The binder covers a broad surface of strands and loops, mixing aromatic, aliphatic and polar side chains, on a chitin-binding type-2 domain-containing protein from scallops (Pectinidae).

Target sequence: MVVLVLLFSAIFATGTPYECATNSSQNVEIGCRAYFRCLNGVGTLIDCTTINPQFVYNSAIGHCDDELNVAPPCGQQKDCTNKGDRSYADKDNSCLSYYTCNRDTFFGHNKCSPGLVFDEHLQTCNWPVNVDPPCGTHGTT

Starting binder, a helical miniprotein of 75 residues: MSEIYKLFYKHLGPEEIMLLEFAERVAQSGDKEEKKLAISVLKNLIKKLKKKNNEEAEKMVKYLEEIKEKLKKMN

Predicted starting complex, target first:
Amino acid sequence: MVVLVLLFSAIFATGTPYECATNSSQNVEIGCRAYFRCLNGVGTLIDCTTINPQFVYNSAIGHCDDELNVAPPCGQQKDCTNKGDRSYADKDNSCLSYYTCNRDTFFGHNKCSPGLVFDEHLQTCNWPVNVDPPCGTHGTT
Amino acid sequence: MSEIYKLFYKHLGPEEIMLLEFAERVAQSGDKEEKKLAISVLKNLIKKLKKKNNEEAEKMVKYLEEIKEKLKKMN
């Protein structure tokens, strides 16, 4: 049952193949809810929620897993009801990550590059000195 | 700024938004190992948006092309 379900879910991977490094065998996390698998220069996007709505990418084991087995932020779903089509800072993670709402649905978390925090005004990660409180220090000299 | 992201949220689904955010992160961090994949992601998004053939799509394509150029210059 479990093995058959996993194989069936892999068959449902969709989208146009992407190009990636030919010698890469490294998975690439795309938000918490998806990852790329790169094989022989071809990247396949795997959306964990097509397997189970509570599944996220577990980088420690290299595949989708129940969110309960993954540390925050990825192991923490957000309620996007009436939050609008935009991203919000993960204030519980010191704004070092953010989550995306679209059509009242939670679509996962993303991490900022090291040293950056999510700027809700610009809708992108930015240097803390340029981001308004509470996530940044702009104007708080 | 918020105007371009309003267009992205209007026209892109959640998976495409995550892919856009991945490509921006790669361009921002300078991670050369993910460069080729990020460029490929942007090419696909641009191709989808060009099919819409309208002014809003042109603005979004221009934004994505700038990110793609930044990625290409990272070498």
């Amino acid at each position: 049952m479990v093995v058959l379900v996993l194989l069936f879910s892999a068959i449902f991977a969709t989208g146009t193949p992407y190009e990636c490094a030919t010698n890469s065998s490294q998975n690439v996390e795309i938000g918490c809810r998806a990852y790329f698998r790169c094989l022989n220069g071809v990247g396949t996007l795997i959306d964990c929620t097509t397997i189970n709505p509570q599944f996220v990418y577990n980088s420690a084991i290299g595949h989708c897993d129940d969110e309960l087995n993954v540390a925050p932020p990825c192991g923490q779903q957000k309620d996007c009801t009436n939050k609008g089509d935009r991203s919000y800072a993960d204030k519980d993670n010191s704004c070092l990550s953010y989550y995306t709402c679209n059509r009242d649905t939670f679509f996962g978390h993303n991490k900022c590059s090291p040293g950056l925090v999510f700027d809700e005004h610009l809708q992108t990660c930015n240097w803390p000195v340029n981001v308004d409180p509470p996530c940044g220090t702009h104007g708080t000299t | 700024m918020s105007e371009i992201y309003k267009l992205f949220y209007k026209h892109l689904g959640p998976e495409e938004i995550m892919l856009l955010e991945f490509a921006e992160r790669v361009a921002q961090s300078g991670d050369k190992e993910e460069k080729k994949l990020a460029i490929s992601v942007l090419k696909n998004l641009i191709k989808k948006l060009k099919k819409k053939n309208n002014e809003e799509a042109e603005k979004m394509v221009k934004y994505l092309e700038e990110i793609k150029e930044k990625l290409k210059k990272m070498n």

All structures and binding changes here are computed, not measured. Each design makes substitutions in the parent sequence, the best binder so far, and is compared with it. Target residues are identified as such; all others belong to the binder.

## Design 1

Ile17, in helix 2, grazes target Thr100. Is Ile17Ser predicted to make binding less effective?

Result: No, about equally effective, and the parent sequence stays. Serine makes no lasting contact, the binder shifts, and Glu21 and Gln28 lose hydrogen bonds. Isoleucine probably contributes little directly.

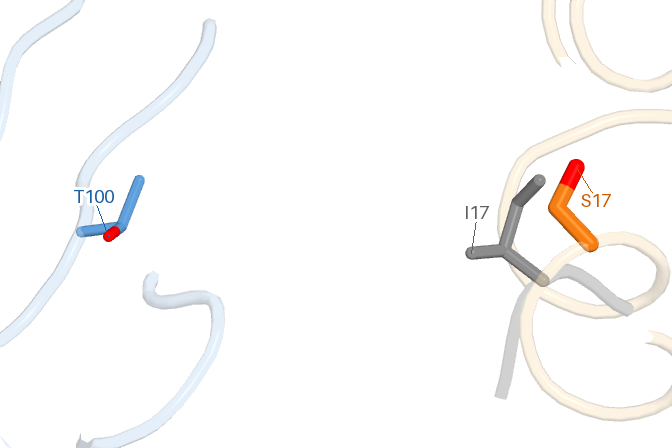
Ile17Ser beside target Thr100, with the old side chain gray, the new one orange and target residues blue. Dashes in these pictures mark polar contacts in a single prediction; only those that persist from model to model count as bonds in the text.

## Design 2

Met18 (helix 2) lightly touches target Ile30, Gly31, Phe107 and Asn110; Glu34 (helix 3) brushes target Val28. Does Met18Arg/Glu34Ile lose or gain predicted affinity?

Result: Neither, so the pair is not kept. Arg18 skims target Ile30 and Gly31, while Ile34 settles against target Val28. Hydrogen bonds lost at Glu21 and Gln28 may offset that packing.

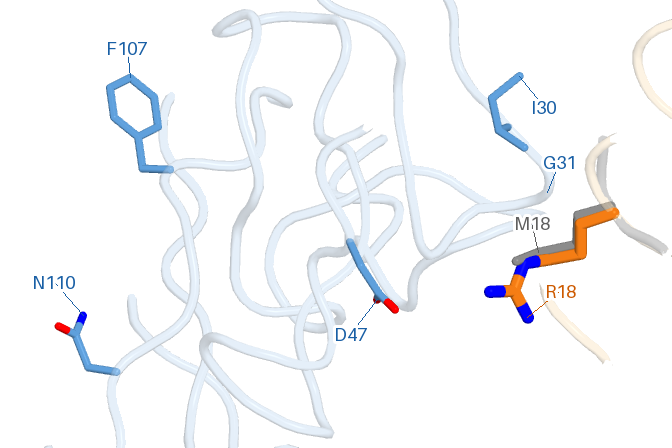
Met18Arg near target Ile30, Gly31 and Phe107.

## Design 3

Glu21 (helix 2) hydrogen-bonds to target Ser87, Thr100 and Asn110 and lies against target Tyr98; Asn44 (helix 3) rests on target Tyr18. Is Glu21His/Asn44Gln modelled as affinity-enhancing, affinity-reducing or neutral?

Result: Strongly affinity-enhancing in the model; this becomes the parent sequence. His21 lies against target Tyr98, hydrogen-bonding to it and to the backbone of target Gln123. Gln44 adds bonds to the backbone of target Thr16 and Pro17, and Ser2 forms a backbone-to-backbone bond with target His121. These backbone bonds may seat the binder better, though neither substitution can be credited alone.

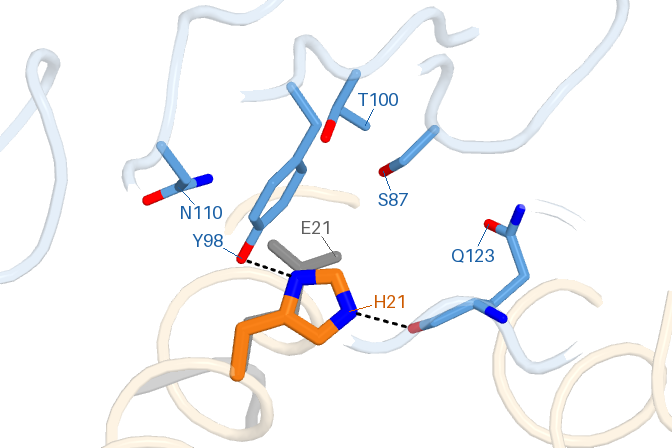
Glu21His among target Ser87, Tyr98, Thr100, Asn110 and Gln123.

## Design 4

Arg25, in helix 2, hydrogen-bonds to the backbone of target Glu29 and Ile30. Is Arg25Gln expected to make the binder less effective?

Result: Yes, predicted binding weakens. Gln25 only grazes target Cys112, Ser113 and Cys125, probably lacking the reach to replace arginine's bonds.

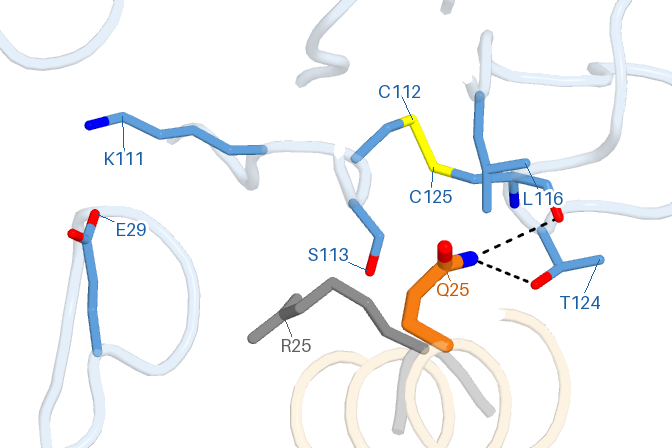
Arg25Gln with target Glu29, Cys112, Ser113 and Cys125.

## Design 5

Leu37, in helix 3, nestles against target Cys20, Val28 and Phe36. Does Leu37Ile lose or gain computed affinity?

Result: It gains computed affinity and becomes the parent sequence. Ile37 keeps the same partners. Hydrogen bonds form from Ser29 to target Ser113 and from Glu33 to target Ser24, while those from His21 to target Tyr98 and Arg25 to target Ile30 disappear. Branching nearer the backbone may adjust how the helix sits on this hydrophobic patch.

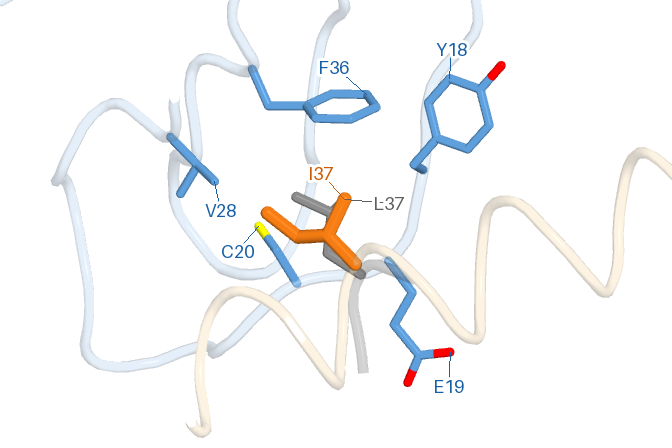
Leu37Ile with target Cys20, Val28 and Phe36.

## Design 6

Tyr9, in helix 1, lies against target Asp85 and Arg86 and hydrogen-bonds to target Ser87 and Gln123. Is Tyr9Leu predicted to enhance affinity, reduce it or be neutral?

Result: It greatly reduces predicted affinity. Leu9 retains the packing but not the hydrogen bonds, and Ser2 and Arg25 lose bonds too. This polar site appears to need tyrosine's hydroxyl and reach.

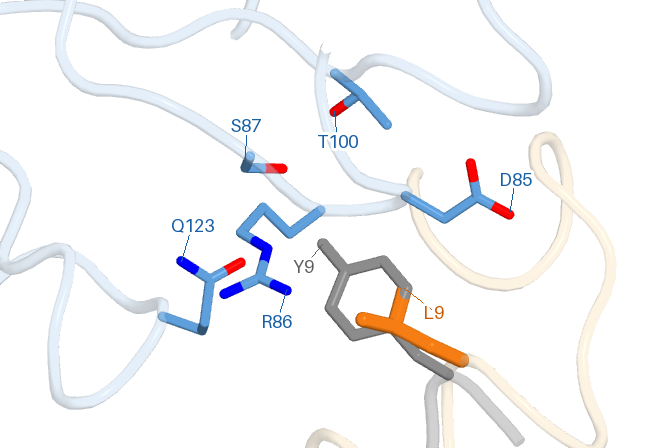
Tyr9Leu near target Asp85, Arg86, Ser87 and Gln123.

## Design 7

Tyr5 (helix 1) rests on target Gln123, and Arg25 bonds to the backbone of target Glu29. Does Tyr5Met/Arg25Lys make modelled binding less effective?

Result: Yes, far less effective in the model. Met5 still meets target Gln123, but Lys25 bonds only through its own backbone, to target Ser113. His21, Ser29 and Glu33 lose hydrogen bonds. Positive charge alone may not replace arginine's forked hydrogen-bonding tip, although Met5 could share the blame.

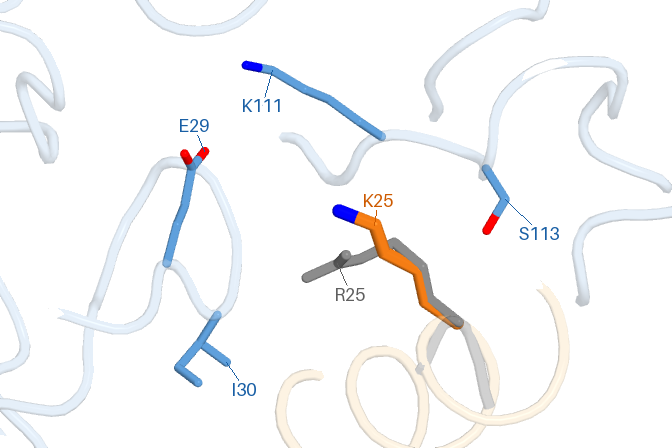
Arg25Lys with target Glu29, Ile30, Lys111 and Ser113.

## Design 8

Ser29, in a loop, hydrogen-bonds to target Ser113. Ser40 (helix 3) touches target Tyr18 and Glu19, bonding to the latter's backbone. Does Ser29Gly/Ser40Tyr lose or gain predicted affinity?

Result: It gains predicted affinity, and both substitutions join the parent sequence. Gly29 has no stable contact, whereas Tyr40 spreads over target Phe12, Thr16, Pro17 and Tyr18 and bonds to the backbone of target Thr16. The ring plausibly buries more nonpolar surface, though glycine's flexibility may also help.

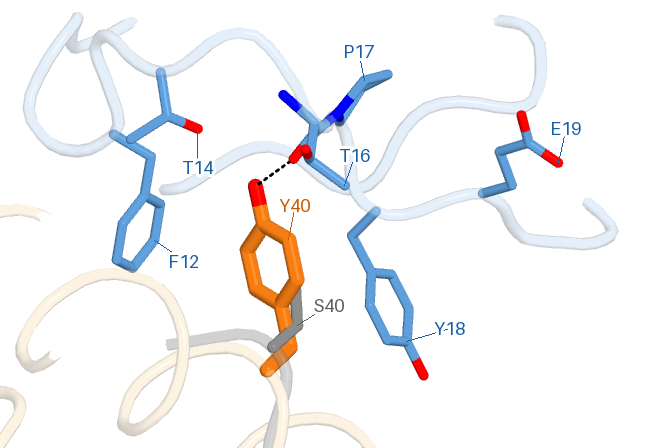
Ser40Tyr with target Phe12, Thr16, Pro17 and Tyr18.

## Design 9

Arg25 now bonds to target Glu29 and Ser113, while Tyr40 covers the target loop around Thr16. How does Arg25Phe/Tyr40Phe classify in the model: affinity-enhancing, affinity-reducing or neutral?

Result: Sharply affinity-reducing, as modelled. Phe25 lies along target Lys111, Cys112 and Ser113, and Phe40 against target Phe8, Thr16, Pro17 and Tyr18. Neither makes a hydrogen bond, and His21 and Gln28 lose theirs. Packing apparently cannot compensate, though each substitution's share is unknown.

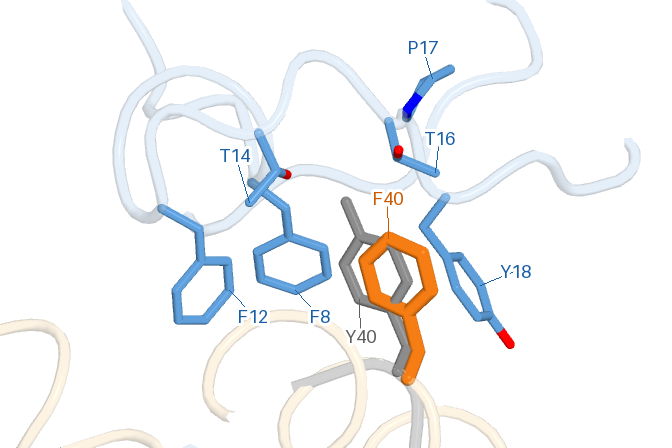
Tyr40Phe among target Phe8, Phe12, Thr16, Pro17 and Tyr18.

## Design 10

Gln28 (helix 2) contacts target Leu116 and bonds to the backbone of target Cys125; Glu33 (helix 3) hydrogen-bonds to target Tyr18. Is Gln28His/Glu33Leu predicted to bind less effectively?

Result: No, about equally well, and the parent sequence stays. His28 keeps target Leu116, and Leu33 meets target Gln26 and Val28. New hydrogen bonds from His21, Glu24 and Arg25 may balance those lost.

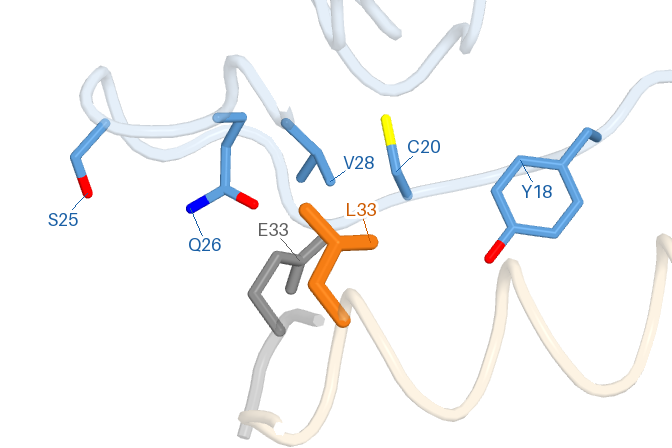
Glu33Leu near target Tyr18, Gln26 and Val28.

## Design 11

Leu19, in helix 2, sits against target Ile11 and Phe12. Does Leu19Lys lose or gain modelled affinity?

Result: It loses a great deal of modelled affinity. Lys19 leaves both partners and merely brushes target Leu45, while contacts change as far away as Met1. A charged amine probably suits this oily patch poorly.

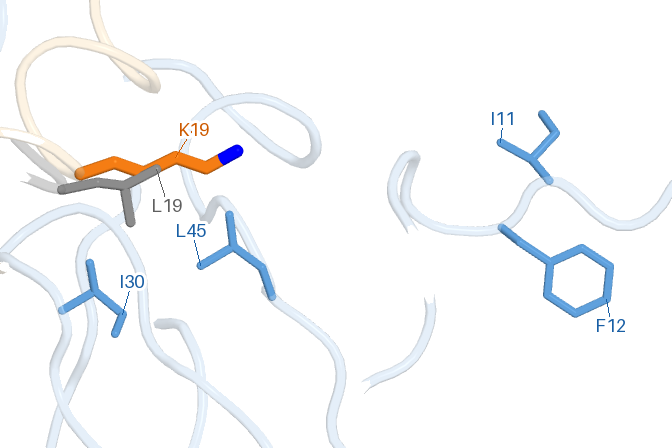
Leu19Lys with target Ile11, Phe12 and Leu45.

## Design 12

Glu34 makes only glancing contact with target Val28. Is Glu34Phe computed to be affinity-enhancing, affinity-reducing or neutral?

Result: Affinity-reducing, by prediction. Phe34 presses against target Gln26 and Val28, and His21 and Arg25 gain hydrogen bonds, although Met18 leaves target Arg33. These contacts do not readily explain the decline.

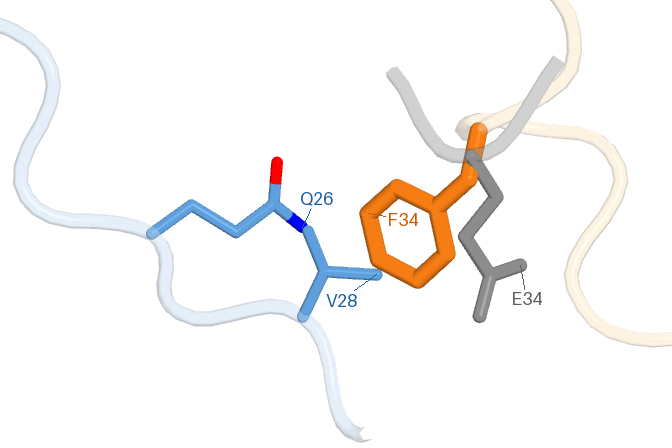
Glu34Phe beside target Gln26 and Val28.

## Design 13

His21 rests on target Tyr98 and bonds to the backbone of target Gln123; Glu33 bonds to target Tyr18. Is His21Ser/Glu33Tyr expected to make binding less effective?

Result: Yes, predicted binding is much weaker. Ser21 bonds to target Tyr98 and touches target Asn110, but the backbone bond is gone. Tyr33 moves to target Gln26 and Val28, and Glu15 and Met18 leave target Phe107. Since Leu33 makes a similar move in a neutral design, losing histidine is the likelier cause, though it is not tested alone.

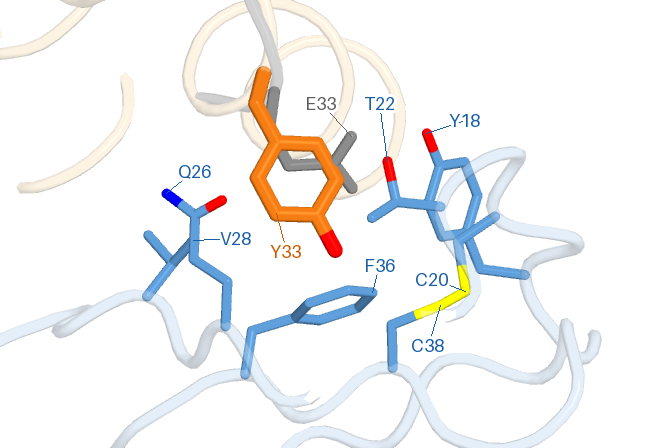
Glu33Tyr with target Tyr18, Gln26 and Val28.

## Design 14

Met1, at the N-terminus, lies against target Arg86 and Gln123; Glu16 (helix 2) grazes target Ile11. Does Met1Leu/Glu16Asp lose or gain predicted affinity?

Result: Predicted affinity falls steeply. Both new residues keep the same partners, so local contacts offer no explanation. Elsewhere, Glu15 and Met18 leave target Phe107 and His21 loses its bond to target Gln123, suggesting an indirect effect.

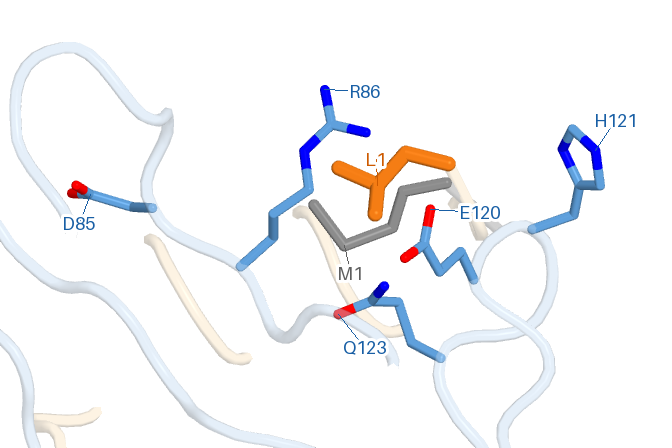
Met1Leu near target Arg86 and Gln123.

## Design 15

Glu24, in helix 2, just reaches target Thr124. Would the model class Glu24Asp as affinity-enhancing, affinity-reducing or neutral?

Result: Affinity-reducing in the model. Asp24 still skims target Thr124, but Met18 leaves target Phe107, His21 loses its bond to target Gln123, and Glu15 approaches the like-charged target Asp47. The shorter side chain may alter how the helix sits.

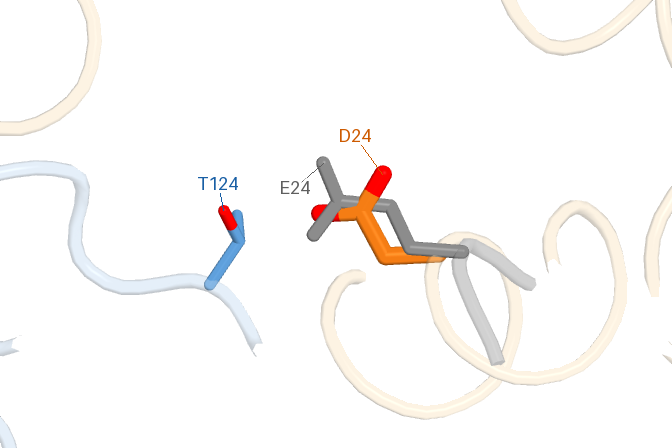
Glu24Asp beside target Thr124.

## Design 16

Glu33 bonds to target Tyr18, and Lys47, further along helix 3, brushes target Thr16. Does Glu33Met/Lys47His make computed binding less effective?

Result: Yes, computed binding weakens. Met33 rests on target Val28, and His47 has no lasting contact. The lost hydrogen bond is an incomplete explanation, because the neutral Leu33 design also lacks it.

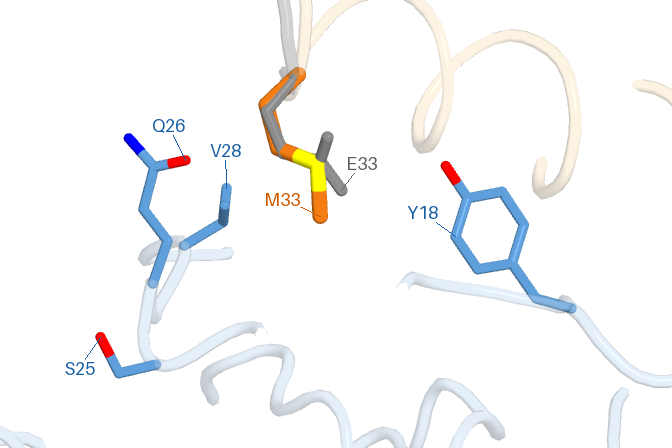
Glu33Met with target Tyr18 and Val28.

## Design 17

Lys36 (helix 3) grazes target Tyr18, while Tyr40 covers target Phe12, Thr16, Pro17 and Tyr18. Does Lys36Arg/Tyr40Lys lose or gain predicted affinity?

Result: It loses predicted affinity. Arg36 lightly touches target Tyr18 and Ala21, and Lys40 retains only target Tyr18. Losing the broad ring and its hydrogen bond is the probable cause, though Arg36 may contribute.

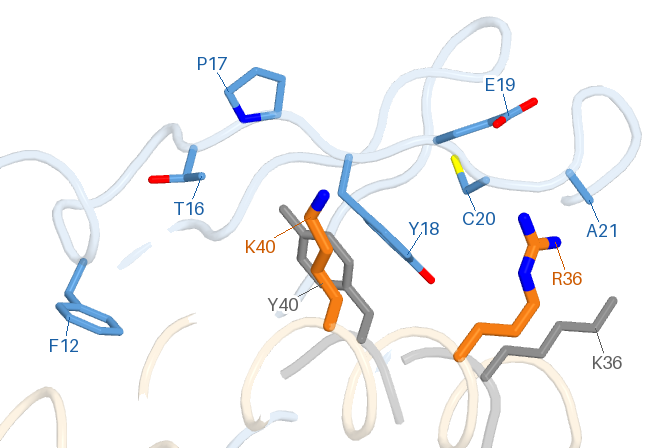
Lys36Arg/Tyr40Lys near target Phe12, Thr16, Pro17, Tyr18 and Ala21.

## What the predictions favor

Design 8 is the best overall, predicted to bind far better than the start. It carries Glu21His/Ser29Gly/Leu37Ile/Ser40Tyr/Asn44Gln, and its interface is modelled with confidence.

Final sequence: MSEIYKLFYKHLGPEEIMLLHFAERVAQGGDKEEKKIAIYVLKQLIKKLKKKNNEEAEKMVKYLEEIKEKLKKMN

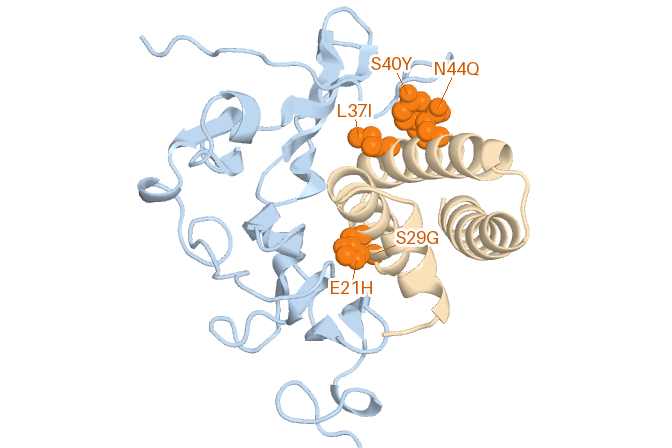
The final complex, with the target pale blue, the binder pale orange and side chains that differ from the start as orange spheres.

The predictions favor large side chains that can hydrogen-bond to the target's backbone: Tyr9 to target Ser87, His21 to target Gln123, Arg25 to target Glu29 and Tyr40 to target Thr16. Single substitutions support Tyr9 and Arg25; the evidence for His21 and Tyr40, as for Gly29 and Gln44, comes only from pairs.

They also favor aliphatic residues on the nonpolar patches, with Leu19 against target Ile11 and Phe12, and Ile37 against target Tyr18, Val28 and Phe36. Met18 and Phe22 extend this packing around target Ile30.

Positions 17, 18 and 28 each tolerate the change tried, the last two within pairs. The predictions argue against replacing the hydrogen-bonding side chains at 9 and 25, placing a charge at 19, adding an aromatic ring at 34 or shortening Glu24. Even a conservative pair such as Met1Leu/Glu16Asp can be costly in the model, so similar chemistry is no guarantee of a safe substitution.